# Nanobody variants against an Aha1-like domain

The binder covers a patch of strands, loops and one helical face, where acidic side chains lie alongside aromatic and aliphatic ones. This surface belongs to the target, an Activator of Hsp90 ATPase homologue 1/2-like C-terminal domain-containing protein from Bacteroidota. All structures and outcomes here are computed predictions, untested by experiment.

Target sequence: MIVTGDHLFTNTMKDFTKYYIIPAQPAEIYIALTNPATIQLWTGQKADMSTVPGSEFSLWNDSIAGRNIEFEDGKKIVQEWYFGDQEEESIVTIKLHPHKSGTSVELRHTNIPDSEFEDIVEGWDEVYFGSLLEFYDEE

Starting nanobody (VHH) sequence: QLQLVESGGGLVQAGGSMRLSCAASGKISKYVMGWHRQAPGKQRELVAKILLSMIYYDDSVKGRFTISRDNTKNTVYLQMNSLKVEDTAVYYCAAYTLGFTSKPYWGQGTQVTVSS

Structure prediction before any mutation:
């Protein structure tokens, strides 16, 4: 019997979607997210990354790791992000949309474990896209 | 919550070998797995870690210690060769969650004593 009560099987995974405006062109941002030397420039940390579907990657000196799924040059990146023992794959989709101020970066991150959700959301804002925005911002 | 149980410690003479095991209560393939040690009066220090195919060793153990894992058995190993008296410590298995804020799970520790 499948029990659907809100007290027995609370949703243990959550989704997060957000748009970030970055003052750089989509092609520049695509390179910044996929080229390991460029990743290391805006993160200041070791990265292992390629654009080969199925390849594994790591970011922030092995703090973030996963598997590349799909690339559309200058437009889309799809990755599985690893969170240890999971029932469902945690999928990150990044789409790059031209914007008058540069690029509207569409982030969708599905199946984030509930125990990690607040840390991951804060990390997207403060660490990932916060660093990327700082890299391209002018003073 | 992932639970870790170390085994294989004990007394060994300098120059000898010992293999530590760490049995996990769940799948370990998508964690950073590691071994730390704490000598009397010292802080706990990282000895070795493994993530996917990426392996790190502290300089003090390179060439003497080997970390490995068996994902089908949810077990991590530390093979320690050419043991020195200064390797005497409590050895802890650790698992770290991946993400922007890493969270460690610790085992209870196993004593390794290297006698001269």
């Amino acid at each position: 019997m499948i029990v659907t009560g809100d007290h027995l099987f609370t949703n243990t995974m959550k989704d997060f979607t957000k748009y970030y405006i970055i003052p750089a062109q989509p092609a520049e941002i695509y390179i910044a997210l996929t080229n390991p030397a460029t990743i290391q420039l805006w993160t200041g940390q070791k990265a292992d990354m390629s654009t080969v579907p199925g390849s594994e990657f790591s970011l922030w000196n092995d703090s973030i790791a996963g598997r590349n799924i799909e690339f559309e040059d200058g437009k889309k990146i799809v990755q599985e992000w690893y969170f240890g023992d999971q029932e469902e794959e945690s999928i990150v989709t990044i789409k790059l949309h031209p914007h008058k101020s540069g690029t509207s970066v569409e982030l969708r991150h599905t199946n984030i474990p509930d125990s990690e959700f607040e840390d991951i959301v804060e990390g997207w804002d403060e660490v990932y896209f916060g660093s990327l925005l700082e890299f391209y911002d002018e003073e | 919550q992932l639970q870790l149980v170390e085994s294989g410690g004990g007394l060994v003479q300098a120059g000898g070998s010992m293999r530590l095991s760490c049995a996990a209560s769940g799948k370990i393939s998508k964690y950073v797995m590691g071994w730390h040690r704490q000598a009397p009066g010292k802080q706990r220090e990282l000895v070795a870690k493994i993530l996917l195919s990426m392996i790190y060793y502290d300089d003090s153990v390179k060439g003497r210690f080997t970390i490995s894992r068996d994902n089908t058995k949810n077990t991590v190993y530390l093979q320690m060769n050419s043991l020195k008296v200064e390797d005497t410590a409590v050895y802890y298995c650790a698992a770290y969650t991946l993400g922007f804020t890493s969270k460690p799970y610790w085992g209870q520790g196993t004593q390794v004593t290297v006698s001269s």

Numbering runs sequentially along each chain and follows no antibody scheme. Every swap is in the binder, and each trial is built on and compared with the current lead, the best design so far.

Trial 1. K27T replaces a CDR1 lysine that rests against target D85. Predicted affinity is on a par with the starting design, which remains the current lead. The threonine makes no lasting contact, so the touch on D85 probably contributes little.

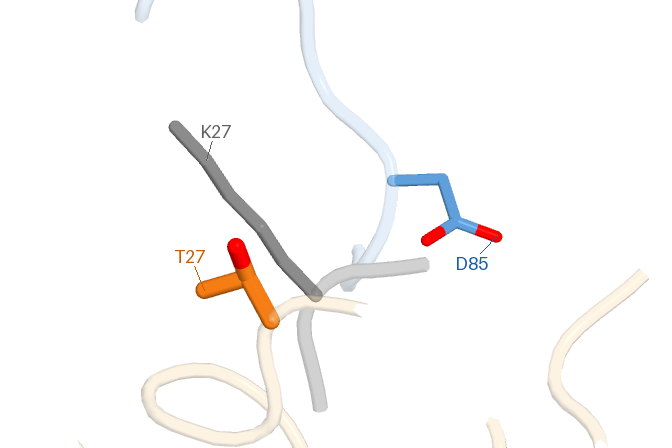
K27T beside target D85, with the old side chain in gray, the new one in orange and target residues in blue. These views use one predicted model apiece and draw its polar contacts as dashes; the discussion ignores those that don't recur across predictions.

Trial 2. K30S, G99A, F100L and K103T come together. In CDR1, K30 forms a salt bridge with target E80 and lies against Y82 and G84. In CDR3, G99 has a backbone hydrogen bond to target S63, F100 sits among target W60, I64, W81, I120, G123, V127 and Y128, and K103 has no stable partner. This variant's predicted affinity sinks far below that of the current lead. It cannot be placed reliably on the target, so contacts cannot show which swap is responsible.

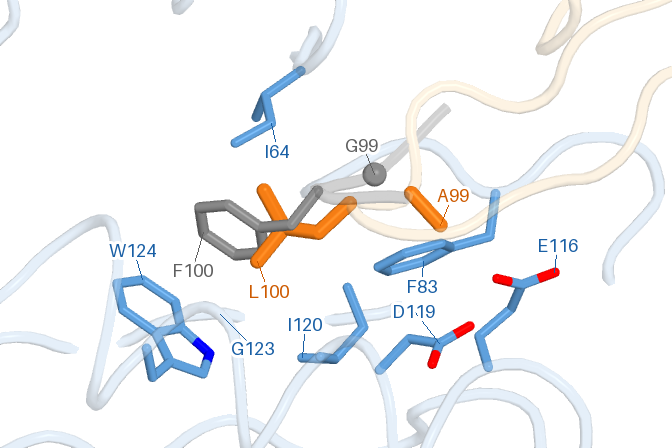
F100L and G99A, overlaid on the earlier design's pose, near target I64, F83, I120 and W124.

Trial 3. Consider K103Q, which changes only the CDR3 lysine that lacks a stable partner. Relative to the current lead, predicted affinity is neither raised nor lowered, and the swap is not kept. The glutamine also stays clear of the target. Binder F100 loses touch with target Y128 at no apparent cost.

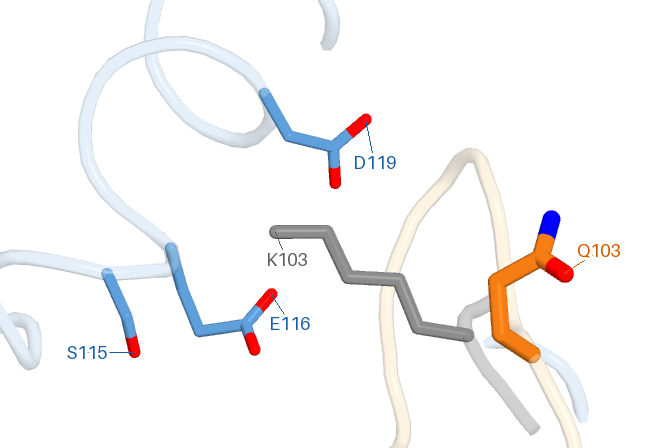
K103Q with target S115, E116 and D119.

Trial 4. G99A adds a methyl group to the CDR3 residue whose backbone bonds to that of target S63. With it in place, modelled binding is about the same as for the current lead, which stays. Alanine keeps the hydrogen bond, suggesting that this backbone pairing does not require glycine. G99A alone therefore does not account for trial 2.

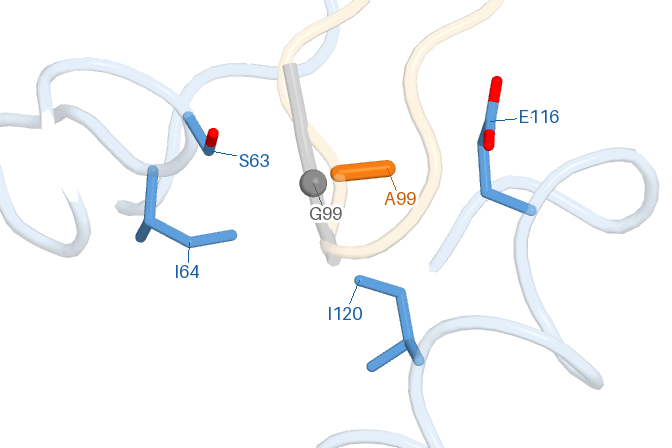
G99A with target S63, I64, E116 and I120.

Trial 5. L98D replaces a CDR3 leucine that leans on target S63, A65 and Y82. Incorporating it is predicted to boost affinity greatly, and the variant becomes the current lead. D98 fits against target I64, A65, W81, Y82 and F83. Its side chain hydrogen-bonds to the backbone of A65 and Y82, and its own backbone pairs with that of Y82. The shorter residue probably lets the loop seat more closely, while backbone amides can satisfy a carboxylate even on an acidic target.

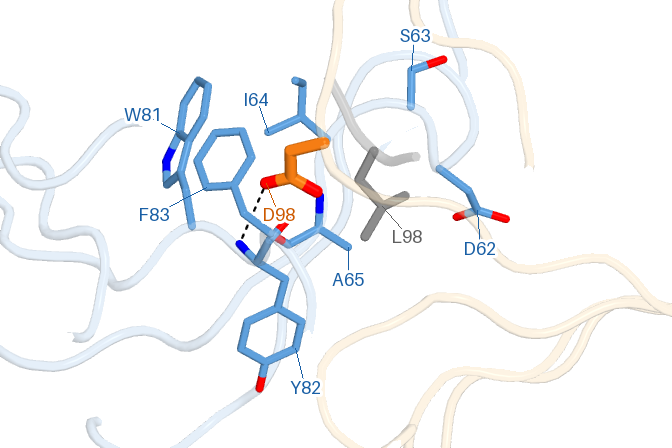
L98D among target I64, A65, W81, Y82 and F83.

Trial 6. L51I alters a CDR2 leucine that now touches target E56 and Y82. The prediction flags an affinity loss, so leucine stays. Isoleucine contacts target D62 and A65 instead, and binder S53 gains hydrogen bonds to target E56. Branching closer to the backbone may fit this spot less well, and the new bonds apparently do not compensate.

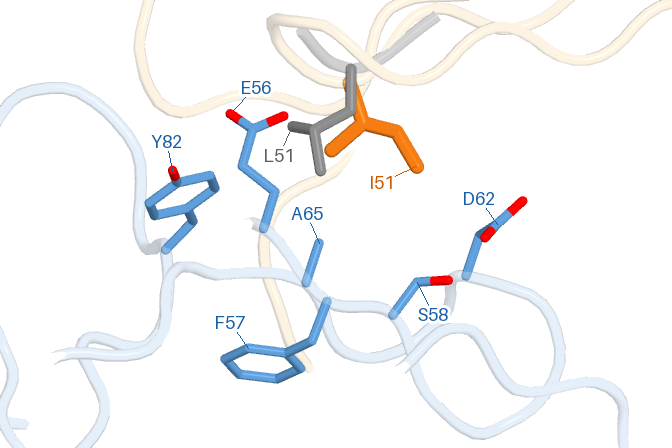
L51I with target E56, D62, A65 and Y82.

Trial 7. K30V, L51Q, S53H and F100M span all three CDRs. Beforehand, K30 pairs with target E80, L51 meets target E56 and Y82, S53 grazes E56, and F100 occupies the hydrophobic pocket around target W81 and I120. The result is a large loss of predicted affinity against the current lead. No dependable binding arrangement emerges to explain it. As in trial 2, positions 30 and 100 both change, which makes them suspects without isolating either.

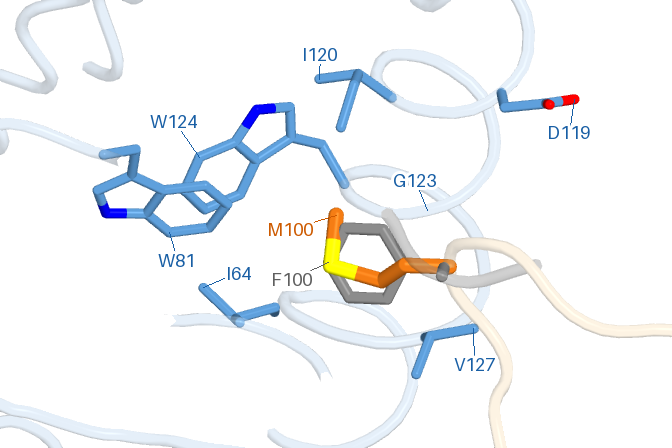
F100M with target I64, W81, I120, W124 and V127.

Trial 8. L52G, Y56T, G99E and T101I are combined. In CDR2, L52 contacts target E56 and Y56 brushes target K46. In CDR3, G99 hydrogen-bonds to target S63 and T101 to target D119. The variant's computed affinity falls below that of the current lead. G52 and E99 keep their backbone bonds and T56 gains a hydrogen bond to K46, but I101 loses hold of D119, and E99 lands beside target E116. Repulsion between these glutamates and the lost D119 bonds are both plausible causes, though neither is tested alone.

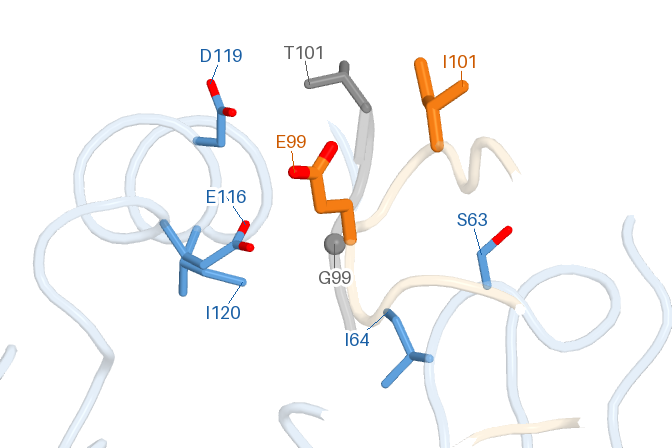
G99E and T101I near target S63, E116 and D119.

Trial 9. Consider K30T, which removes the lysine that forms a salt bridge with target E80, lies along Y82 and shares a backbone bond with G84. Relative to the current lead, predicted affinity is sharply lowered. The variant's position on the target becomes uncertain. Threonine has neither the reach nor the charge to pair with E80, so K30 probably serves as an anchor. Its removal could be enough to explain trials 2 and 7.

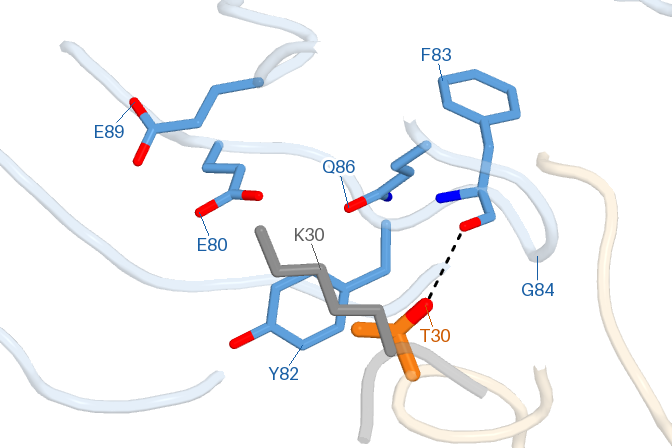
K30T with target E80, Y82, G84 and E89.

Trial 10. L52K, D98V, F100W and T101Y arrive together. L52 touches target E56, D98 bonds to the target backbone at A65 and Y82, F100 sits in the pocket, and T101 bonds to target D119. With these swaps in place, modelled binding is stronger than for the current lead, and all four are carried forward. K52 keeps the E56 contacts. V98 gives up the side-chain hydrogen bonds but retains the same neighbors and the backbone pairing with Y82. W100 extends to target W124 and Y128, while Y101 lies against target D119 and E122. Fuller aromatic packing along the helix may explain the gain, but this trial cannot assign credit to one swap.

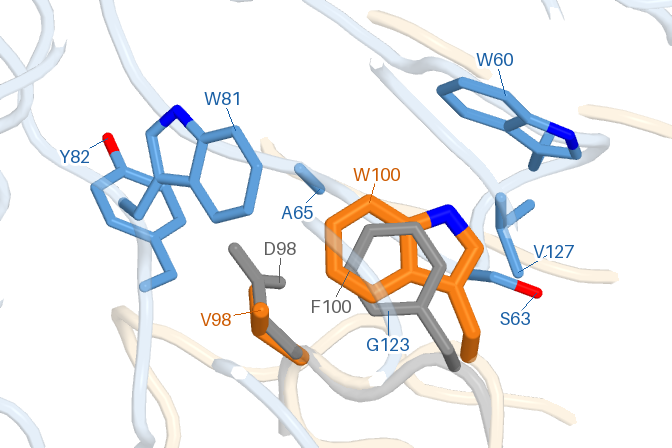
F100W and D98V among target W60, A65, W81, Y82 and V127.

Trial 11. The swaps are K30R, M54S, V98L and Y101V. K30 pairs with target E80, and M54 in CDR2 covers target D48, E56, F57 and S58. V98 nestles by target A65 and Y82, and Y101 rests on the helix. Incorporating the set is predicted to reduce affinity greatly, so the current lead stands. R30 preserves the salt bridge, but S54 only skims D48 and V101 has no lasting contact. L98 loses A65 and the backbone bond to Y82. Lost packing at several sites is the likely cause, and the result is consistent with leucine's poorer showing in trial 5.

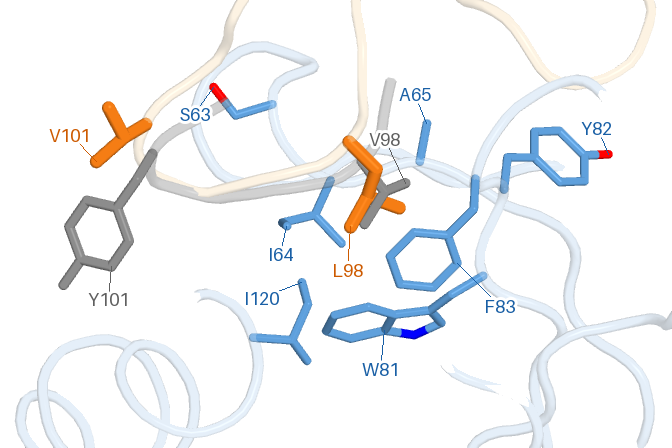
V98L and Y101V with target I64, A65, Y82 and I120.

Trial 12. K49N replaces a CDR2 lysine that forms a salt bridge with target D62. The swap is flagged as a predicted affinity loss and is dropped. Asparagine still hydrogen-bonds to D62, but a neutral partner probably suits this carboxylate less well than a positive one. Elsewhere, binder K52 trades its backbone bond to target E56 for a salt bridge, and binder S102 loses its hydrogen bond to target E116.

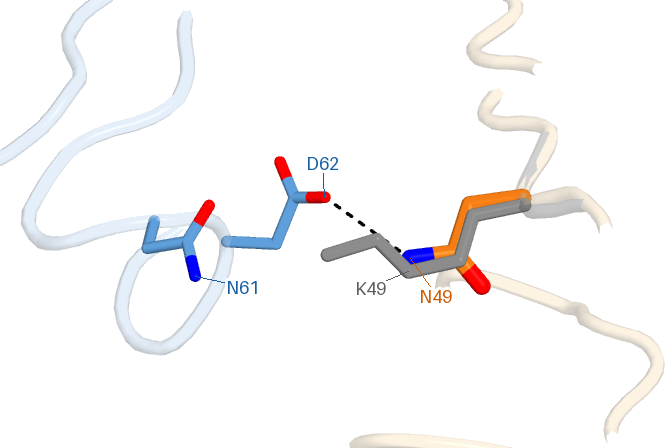
K49N beside target N61 and D62.

Trial 13. V32Y enlarges a CDR1 valine that touches target D62. Predicted affinity comes out level with the current lead, so valine stays. Tyrosine adds a hydrogen bond to D62 and reaches target A65, while binder L51 and K52 each lose an interaction with target E56. These gains and losses may cancel.

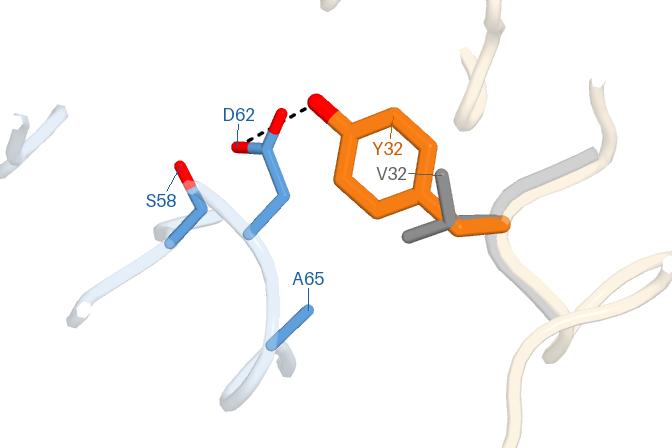
V32Y with target S58, D62 and A65.

Trial 14. W100V puts a small branched residue in place of the tryptophan that spans the pocket from target W60 and I64 to W124 and Y128. The variant's expected affinity drops far below that of the current lead. Valine makes no sustained target contact, and binder S102 loses its bond to target E116. The vacated pocket is the likely cause, and a new salt bridge from binder K30 to target E89 does not make up for it.

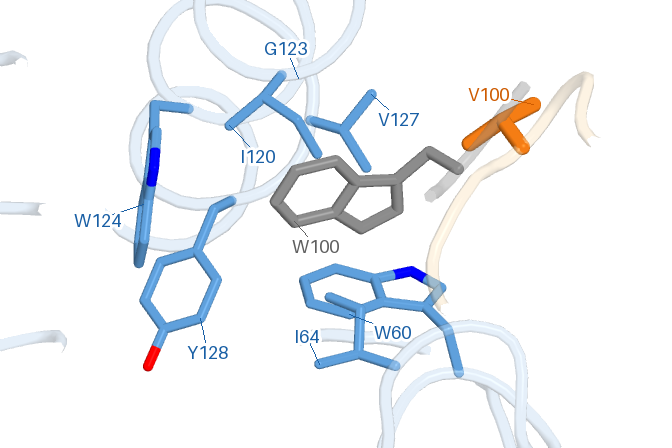
W100V with target W60, I64, I120, W124 and Y128.

Trial 15. Consider K52G, which strips the side chain from a CDR2 residue that lies against target E56 and bonds to it through the backbone. Predicted affinity is raised, and this variant becomes the current lead. Glycine makes only glancing contact with E56, so the contacts do not explain the gain. Its backbone freedom may ease the CDR2 turn. Glycine here was also part of the losing set in trial 8, where the other swaps may have masked a benefit.

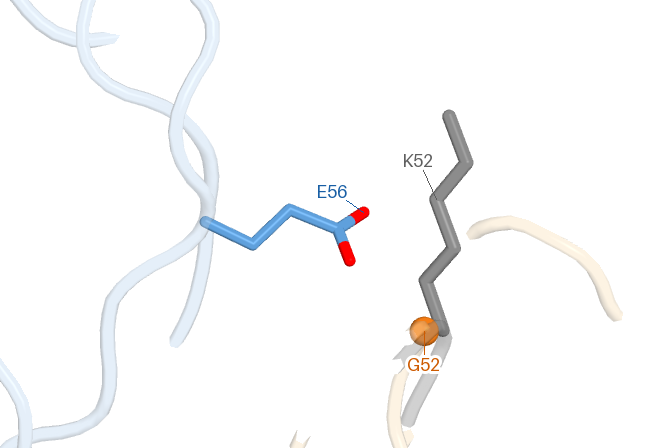
K52G beside target E56.

Trial 16. W100F returns phenylalanine to the pocket, where tryptophan contacts target residues including W81, I120 and W124. With it in place, computed binding is weaker than for the current lead. Phenylalanine keeps the pocket contacts except W124. Binder Y101 gains target G123 and V127, while binder S102 loses its bond to target E116. The smaller ring probably fills the pocket less completely, which fits the larger loss with valine and supports a role for F100W in trial 10.

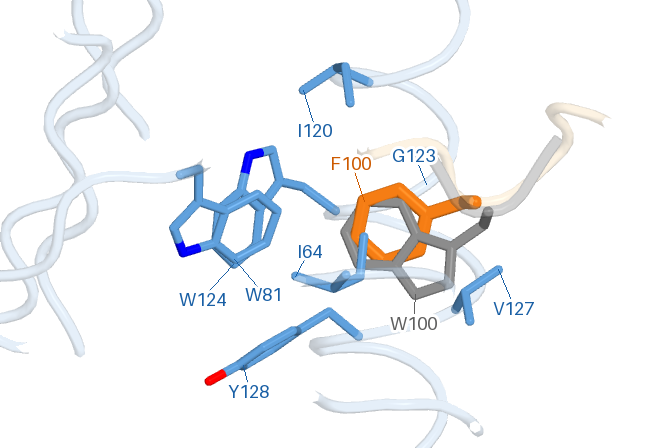
W100F among target I64, W81, I120, W124 and Y128.

Trial 17. Y101F removes the hydroxyl from the CDR3 ring that rests on target D119 and E122. Incorporating it is not expected to alter affinity appreciably, and tyrosine stays. Phenylalanine keeps the same contacts, suggesting that the ring supplies them and the hydroxyl adds little.

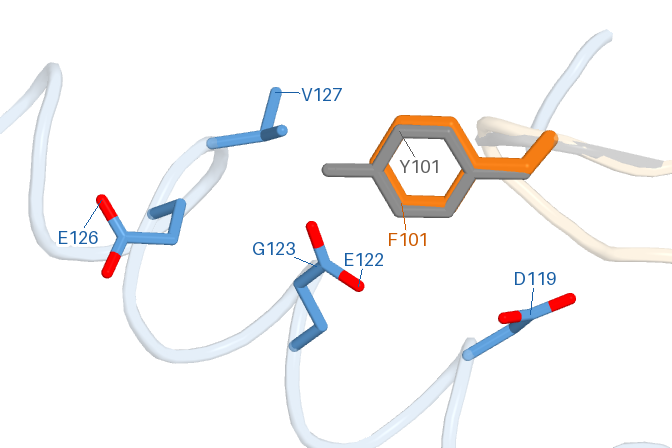
Y101F with target D119, E122, G123 and V127.

The best design overall is the variant from trial 15. It differs from the start by L52G, L98V, F100W and T101Y, and its predicted binding is far stronger.

Final sequence: QLQLVESGGGLVQAGGSMRLSCAASGKISKYVMGWHRQAPGKQRELVAKILGSMIYYDDSVKGRFTISRDNTKNTVYLQMNSLKVEDTAVYYCAAYTVGWYSKPYWGQGTQVTVSS

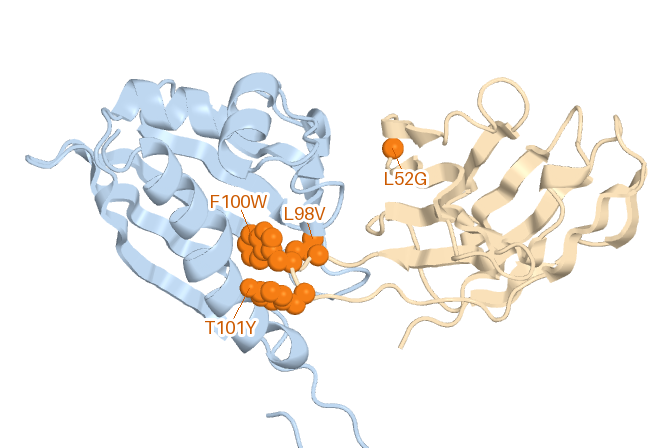
The final complex, with the target in pale blue, the binder in pale orange and side chains that differ from the start as orange spheres.

Against this target, the predictions favor a large aromatic residue at binder position 100, filling the pocket lined by target W60, I64, W81 and the helix from I120 to Y128. Tryptophan does best, phenylalanine less well and valine far worse. They also favor long, positive side chains at binder positions 30 and 49, paired with target E80 and D62. At position 98, a compact aspartate or valine appears to suit the space by target A65 and Y82 better than leucine, although only aspartate is tested alone.

Around these sites, the predictions favor leucine over isoleucine at binder position 51 and glycine over lysine at 52. Methionine at 54 and an aromatic ring at 101 supply packing, though the evidence for their value comes from combined swaps. Positions 27, 32 and 103 tolerate the single swaps tried, and 99 accepts glycine or alanine. The changes to avoid are shrinking residue 100, putting short neutral residues at 30 or 49, returning leucine to 98 and, less certainly, placing an acidic side chain at 99 beside target E116.